The target was the HTH cro/C1-type domain-containing protein from Candidatus Peregrinibacteria.

Target sequence: MGILVKKVAKNLKELRKQRGITQEEAADLCEMEYKQYQRYESNTLKDMRLSSIEKLAKGFGIEPSDLFAA

Starting minibinder sequence: PSAEELLDELRSRHRRRSDEFEAEVAAIGGEASHPSVVALARVIAAMVRRAERLVEAGEITREELVDLIREFDRIFETFRAEVLEELAEALQ

Predicted starting complex, target first:
Amino acid sequence: MGILVKKVAKNLKELRKQRGITQEEAADLCEMEYKQYQRYESNTLKDMRLSSIEKLAKGFGIEPSDLFAA
Amino acid sequence: PSAEELLDELRSRHRRRSDEFEAEVAAIGGEASHPSVVALARVIAAMVRRAERLVEAGEITREELVDLIREFDRIFETFRAEVLEELAEALQ
């Protein structure tokens, strides 16, 4: 039951595709390990962490709250 | 309970938890302006707004909204613990 987890994954996928980059390139952009980034796009995330949300937002140049927005 | 009653519960939880969190941050000597404290507050507010939009649009069932409230609680508690631990470690 991951409505919020699914929203974060969808927003990340859209942001990445708008930039035309791979998941590996997105992980580098966000200063995250590739496997960790993949979990955030995959809807399989078990424990979301604020520190990861902050890195993702910084990498894509958005606010952390934007990852949860419609 | 109705979707509106569930939203009222979510809003009430948000208000209460936000007040308690501010007090917890202050109690350990943390700053309300710390980036992670601000980020948590804004993320939680965004989650509440998303629940409101889904209900208004008719895009979420009551059962799904109950599940969303439970997910909200789990994420909030994880983020809260993470921020308080970070602040406590920085002050040592």
């Amino acid at each position: 039951m991951g409505i919020l987890v699914k929203k974060v994954a969808k927003n990340l996928k859209e942001l990445r595709k708008q930039r035309g980059i791979t998941q590996e390139e997105a992980a580098d952009l966000c200063e995250m390990e590739y496997k960790q980034y993949q979990r955030y796009e995959s809807n399989t995330l078990k424990d979301m962490r604020l520190s990861s949300i902050e890195k993702l937002a910084k990498g894509f140049g958005i606010e952390p709250s934007d990852l949860f927005a419609a | 309970p109705s979707a509106e009653e569930l939203l009222d519960e979510l809003r009430s939880r948000h208000r209460r938890r936000s007040d308690e969190f501010e007090a917890e941050v202050a109690a350990i000597g943390g700053e309300a302006s710390h980036p992670s404290v601000v980020a948590l507050a804004r993320v939680i507010a965004a989650m509440v707004r998303r629940a409101e939009r889904l209900v208004e649009a008719g895009e979420i069932t009551r059962e799904e909204l109950v599940d969303l409230i439970r997910e909200f609680d789990r994420i909030f508690e994880t983020f809260r613990a993470e921020v308080l631990e970070e602040l406590a470690e920085a002050l040592q």

All structures and binding effects were predicted from modelled interfaces, and none was measured.

The first trial made the substitution V43F in binder helix 2, where valine rested against target P64 and F68. The predicted effect on binding was a loss. Phenylalanine reached only target F68, and other contacts shifted, including the loss of the hydrogen bond from binder S36 to target E54. The ring was probably too bulky for this spot.

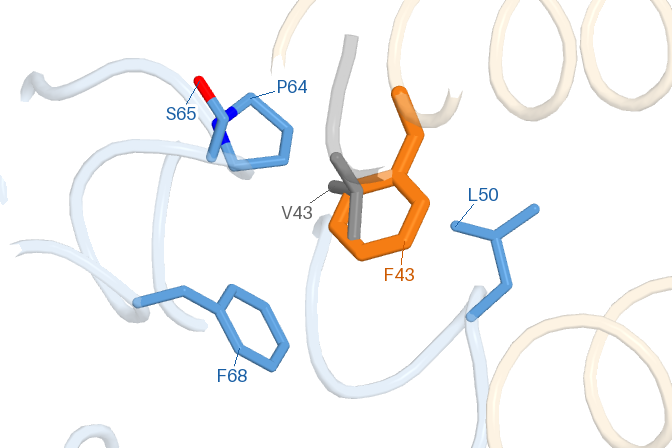
V43F near target P64 and F68, with the old side chain gray, the new one orange and target residues blue. Throughout, dashed lines are the polar contacts of just the one model drawn; the discussion ignores those that don't recur across predictions.

V43I replaced the same valine, beside target P64 and F68, with a slightly longer branched side chain. The change was predicted to be neutral for binding. Isoleucine kept both contacts and added target S65, while binder F79 met target F68. The site seemed to accept a little more bulk without rewarding it.

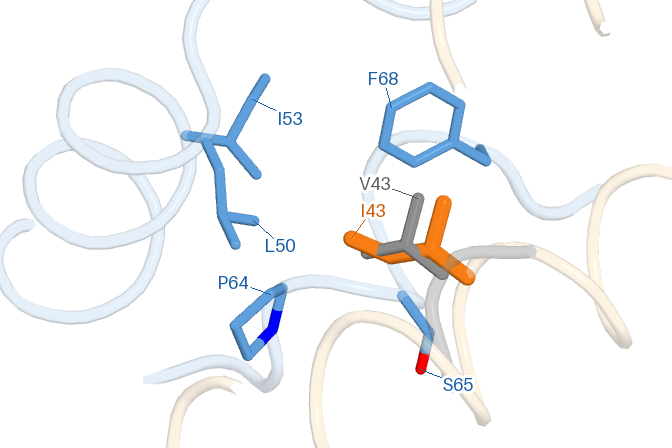
V43I near target P64, S65 and F68.

E71L, in helix 3, removed a glutamate that lay against target G2, I3 and L4 and hydrogen-bonded to the backbone of I3, L4 and V5. With leucine in place, the binder was predicted to fall far below the parent sequence. No reliable binding arrangement emerged. The carboxylate had probably capped the exposed backbone NH groups at the start of the target's first helix, which leucine cannot do.

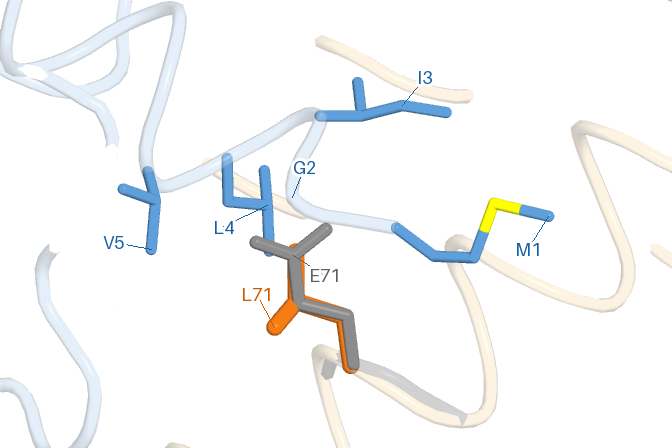
E71L, overlaid on the parent's pose, beside target residues M1 to V5.

R74A shortened a helix 3 arginine that had no consistent contact with the target. The computed result was essentially no change in binding. Alanine made no lasting contact either, so the long, charged side chain appeared dispensable.

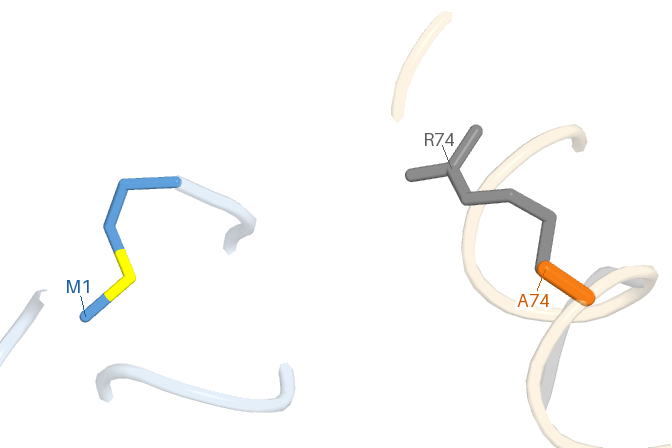
R74A near target M1.

E82S altered a helix 3 glutamate that touched target R49 and L50 and hydrogen-bonded to the backbone of L50 and S51, as well as to the S51 side chain. The substitution was predicted to hurt binding severely. Serine held no stable contact. It was probably too short to reach what looked like a second helix start suited to a carboxylate cap.

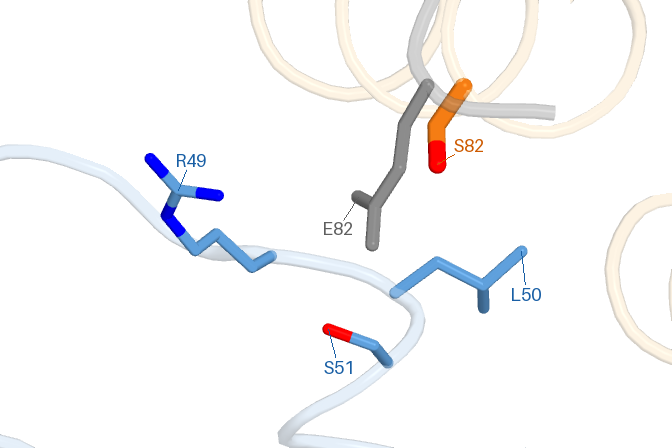
E82S near target R49, L50 and S51.

R50E reversed the charge of a helix 2 residue that lay against target K7, positive beside positive. With glutamate there, the binder was predicted to outperform the parent sequence. Binder E50 formed a salt bridge with target K7 and a hydrogen bond to the target A70 backbone. Binder R53 now touched that alanine, though it also sat near the like-charged lysine. Turning repulsion into attraction at position 50 likely explained the gain, and R50E was carried forward in the parent sequence.

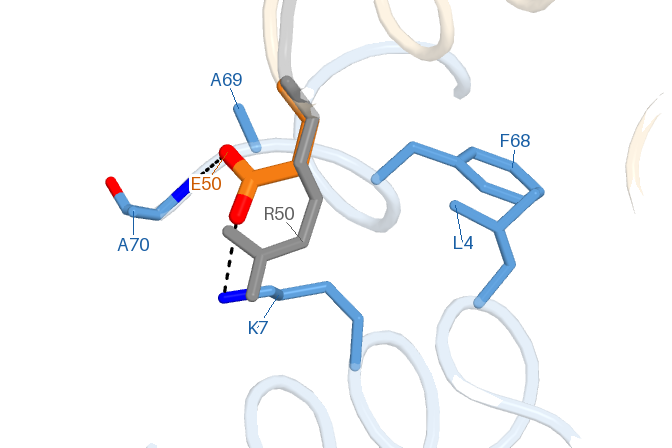
R50E near target K7, A69 and A70.

L40Y enlarged a helix 2 leucine that only grazed target L50. The prediction for binding was a loss. Tyrosine made no closer contact, and binder S36 lost its hydrogen bond to target E54. The ring may have disturbed local packing, but the contacts gave no firm explanation.

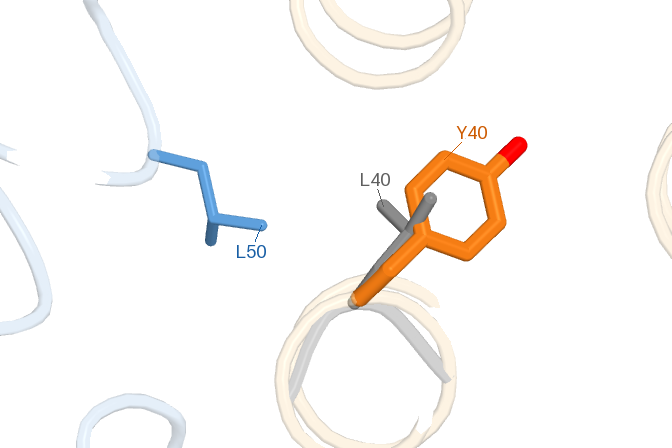
L40Y near target L50.

V43I was tried again, now alongside E50, at the valine touching target P64 and F68. It was again neutral for predicted binding. As before, isoleucine added target S65 and binder F79 reached target F68, suggesting that extra contact here need not mean a better interface.

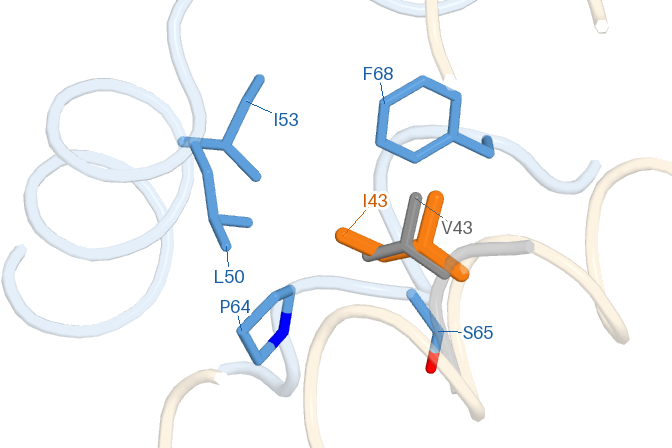
V43I in the E50 background, near target P64, S65 and F68.

E31S changed a binder loop residue that made no persistent contact with the target. The resulting binder roughly matched the parent sequence in predicted binding. Serine also stayed clear of the target, so the lost charge probably lay too far away to matter.

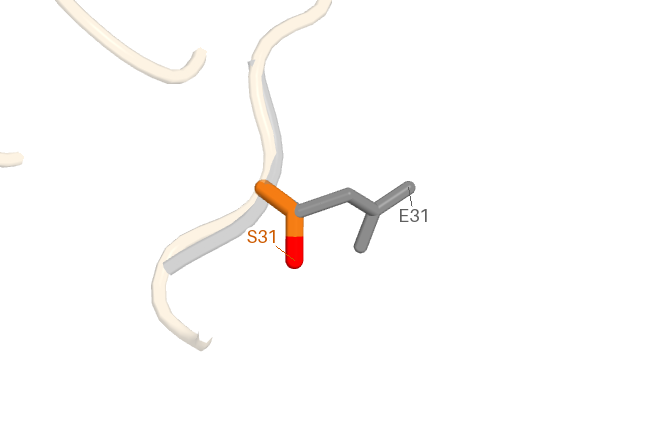
E31S, with no target residue close enough to be shown.

E71V returned to the glutamate bonded to the backbone of target I3, L4 and V5. The modelled outcome was a large loss of binding. Valine touched only target M1, which binder I75 also met, and binder L68 lost target I3. As with leucine, a nonpolar side chain apparently could not stand in for the hydrogen bonds.

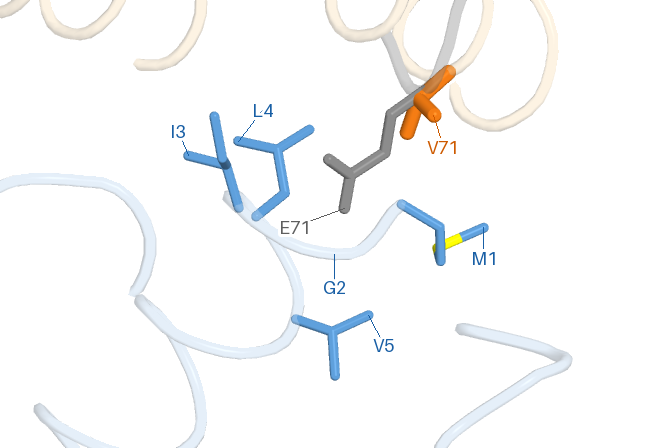
E71V beside target residues M1 to V5.

P35Q replaced a helix 2 proline that barely brushed target E54. The change had little effect on predicted binding. Glutamine was just as marginal a contact, and its polar group seemed to find no useful partner at this edge.

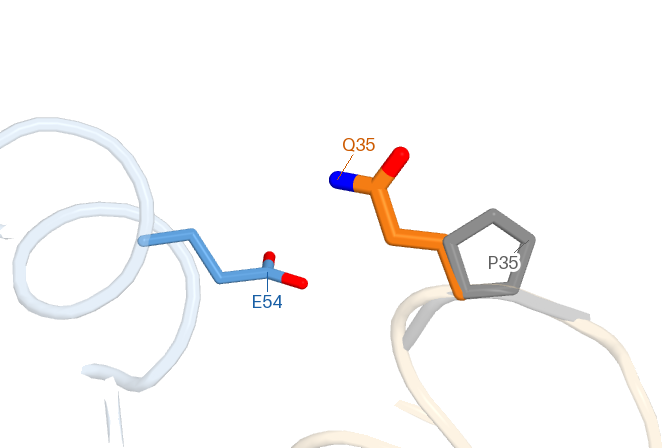
P35Q near target E54.

E50W exchanged the glutamate that paired with target K7 and the A70 backbone for a large aromatic residue. With tryptophan in place, the binder was expected to underperform the parent sequence. The ring lay against target I3, L4 and K7, but the salt bridge and hydrogen bond were gone. Taken with the original arginine, this suggested that complementary charge mattered more here than buried surface.

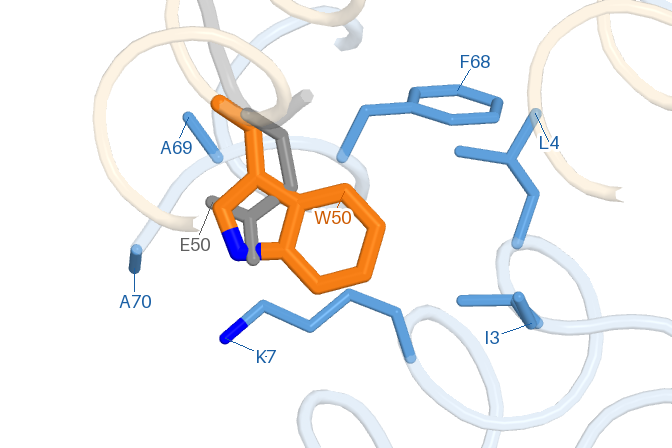
E50W near target I3, L4, K7 and A70.

E71R put a positive charge in place of the glutamate that engaged the backbone of target I3, L4 and V5. Predicted binding showed a clear loss, though a smaller one than with leucine or valine. Arginine touched only target G2. Binder L54 gained target I3, while binder I75 lost target L4 and binder S36 its hydrogen bond. Arginine donates hydrogen bonds, and all the replacements were consistent with this site needing an acceptor.

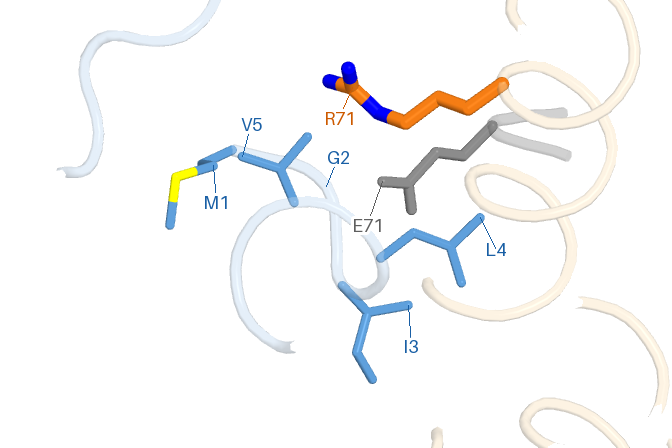
E71R beside target residues M1 to V5.

A39L enlarged a helix 2 alanine that sat against target E54. The substitution was computed to be about neutral for binding. Leucine touched target L50, E54 and P64, but binder V43 lost target P64 and the binder S36 hydrogen bond disappeared. The gains and losses may have cancelled.

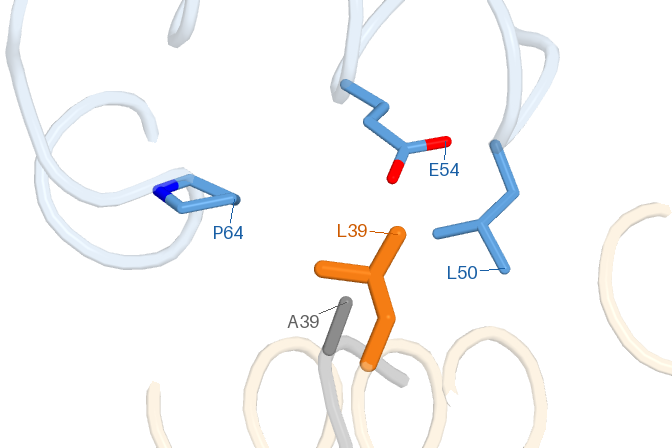
A39L near target L50, E54 and P64.

E82Y replaced the glutamate that hydrogen-bonded to target L50 and S51. This binder fell short of the parent sequence in predicted binding, though less severely than the serine variant had. Tyrosine lay against both target residues without hydrogen-bonding to them. Its bulk perhaps preserved some packing that serine could not, but neither reproduced the carboxylate's bonds.

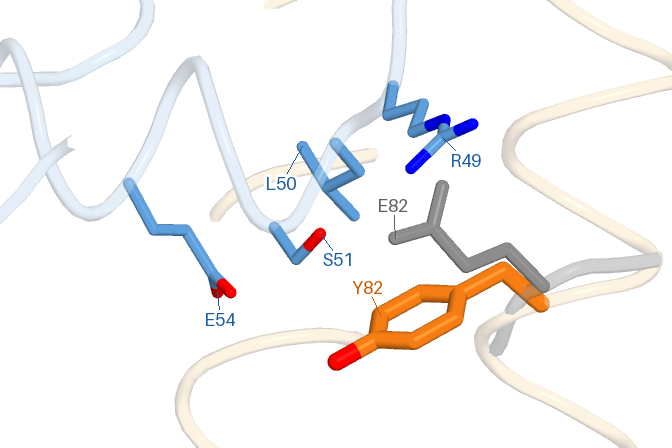
E82Y near target R49, L50 and S51.

F79M changed a helix 3 phenylalanine that rested on target M48, R49 and L50. Binding was predicted to be about the same. Methionine kept target M48 and L50, and binder A39 also reached that leucine. A flexible hydrophobic side chain seemed an adequate substitute for the ring. The bond from binder S36 to target E54 vanished here too, suggesting that it was not essential.

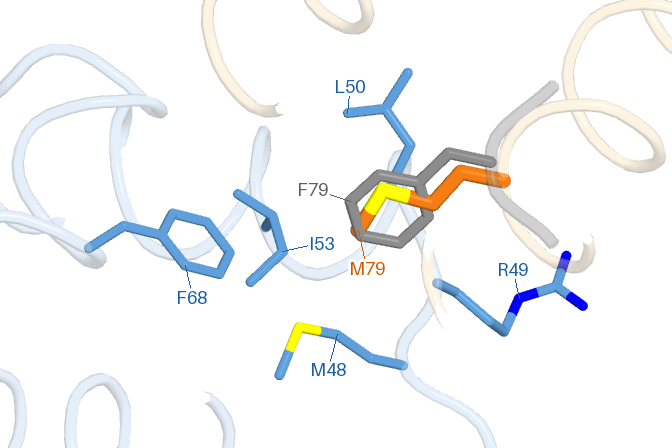
F79M near target M48, R49 and L50.

I44A trimmed a helix 2 isoleucine that had no regular contact with the target. The change was predicted to help binding. Alanine made no contact either, but binder A39 gained target L50, binder F79 gained target F68, and binder E64 met target I3 as binder L68 lost it. The smaller side chain may have let the helices settle differently against the target, although that indirect explanation remained uncertain. I44A was kept.

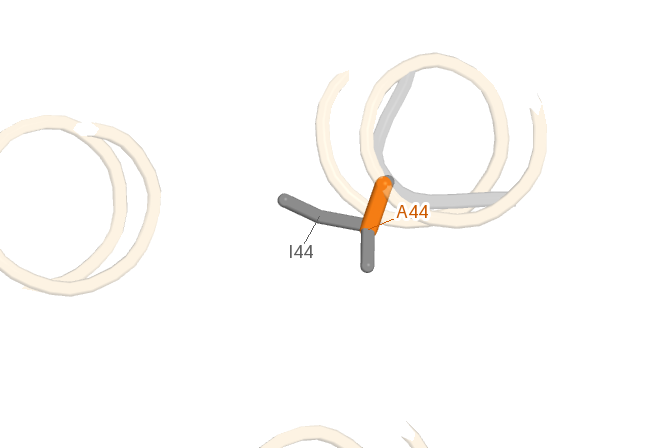
I44A, with no target residue close enough to be shown.

The best design carried R50E and I44A. It was predicted to bind far better than the starting design, and its interface was modelled with confidence.

Final sequence: PSAEELLDELRSRHRRRSDEFEAEVAAIGGEASHPSVVALARVAAAMVREAERLVEAGEITREELVDLIREFDRIFETFRAEVLEELAEALQ

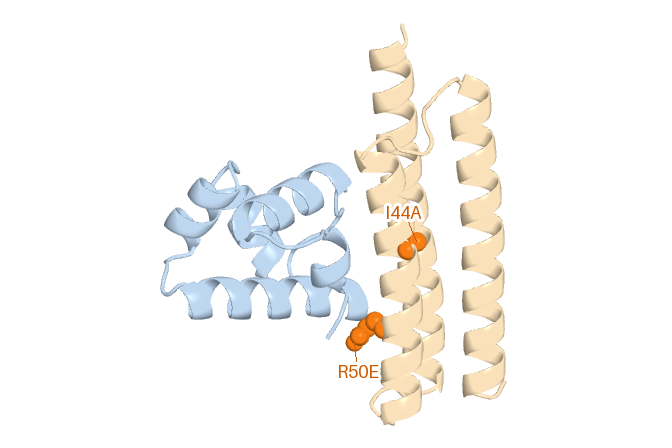
The final complex, with the target pale blue, the binder pale orange and the substituted side chains E50 and A44 as orange spheres.

Overall, the predictions favored glutamates at binder positions 71 and 82, bonding to the target backbone at I3 to V5 and at L50 and S51. Every replacement tried at either position weakened predicted binding. They also favored glutamate over arginine or tryptophan at binder position 50, opposite target K7.

Between these polar anchors, the models favored hydrophobic packing: valine or isoleucine at binder position 43 against target P64 and F68, and phenylalanine or methionine at binder position 79 against target M48 and L50. Binder M47, L68 and I75 covered target L4, and binder R42 formed a salt bridge with target E63 in the final model, but none of these was varied. Behind the interface, alanine was preferred to isoleucine at binder position 44, while the substitutions at 31, 35, 39 and 74 made little difference. The predictions argued against aromatic bulk at binder positions 40 and 43, positive charge at 50, and trading a backbone-bonding carboxylate for packing alone.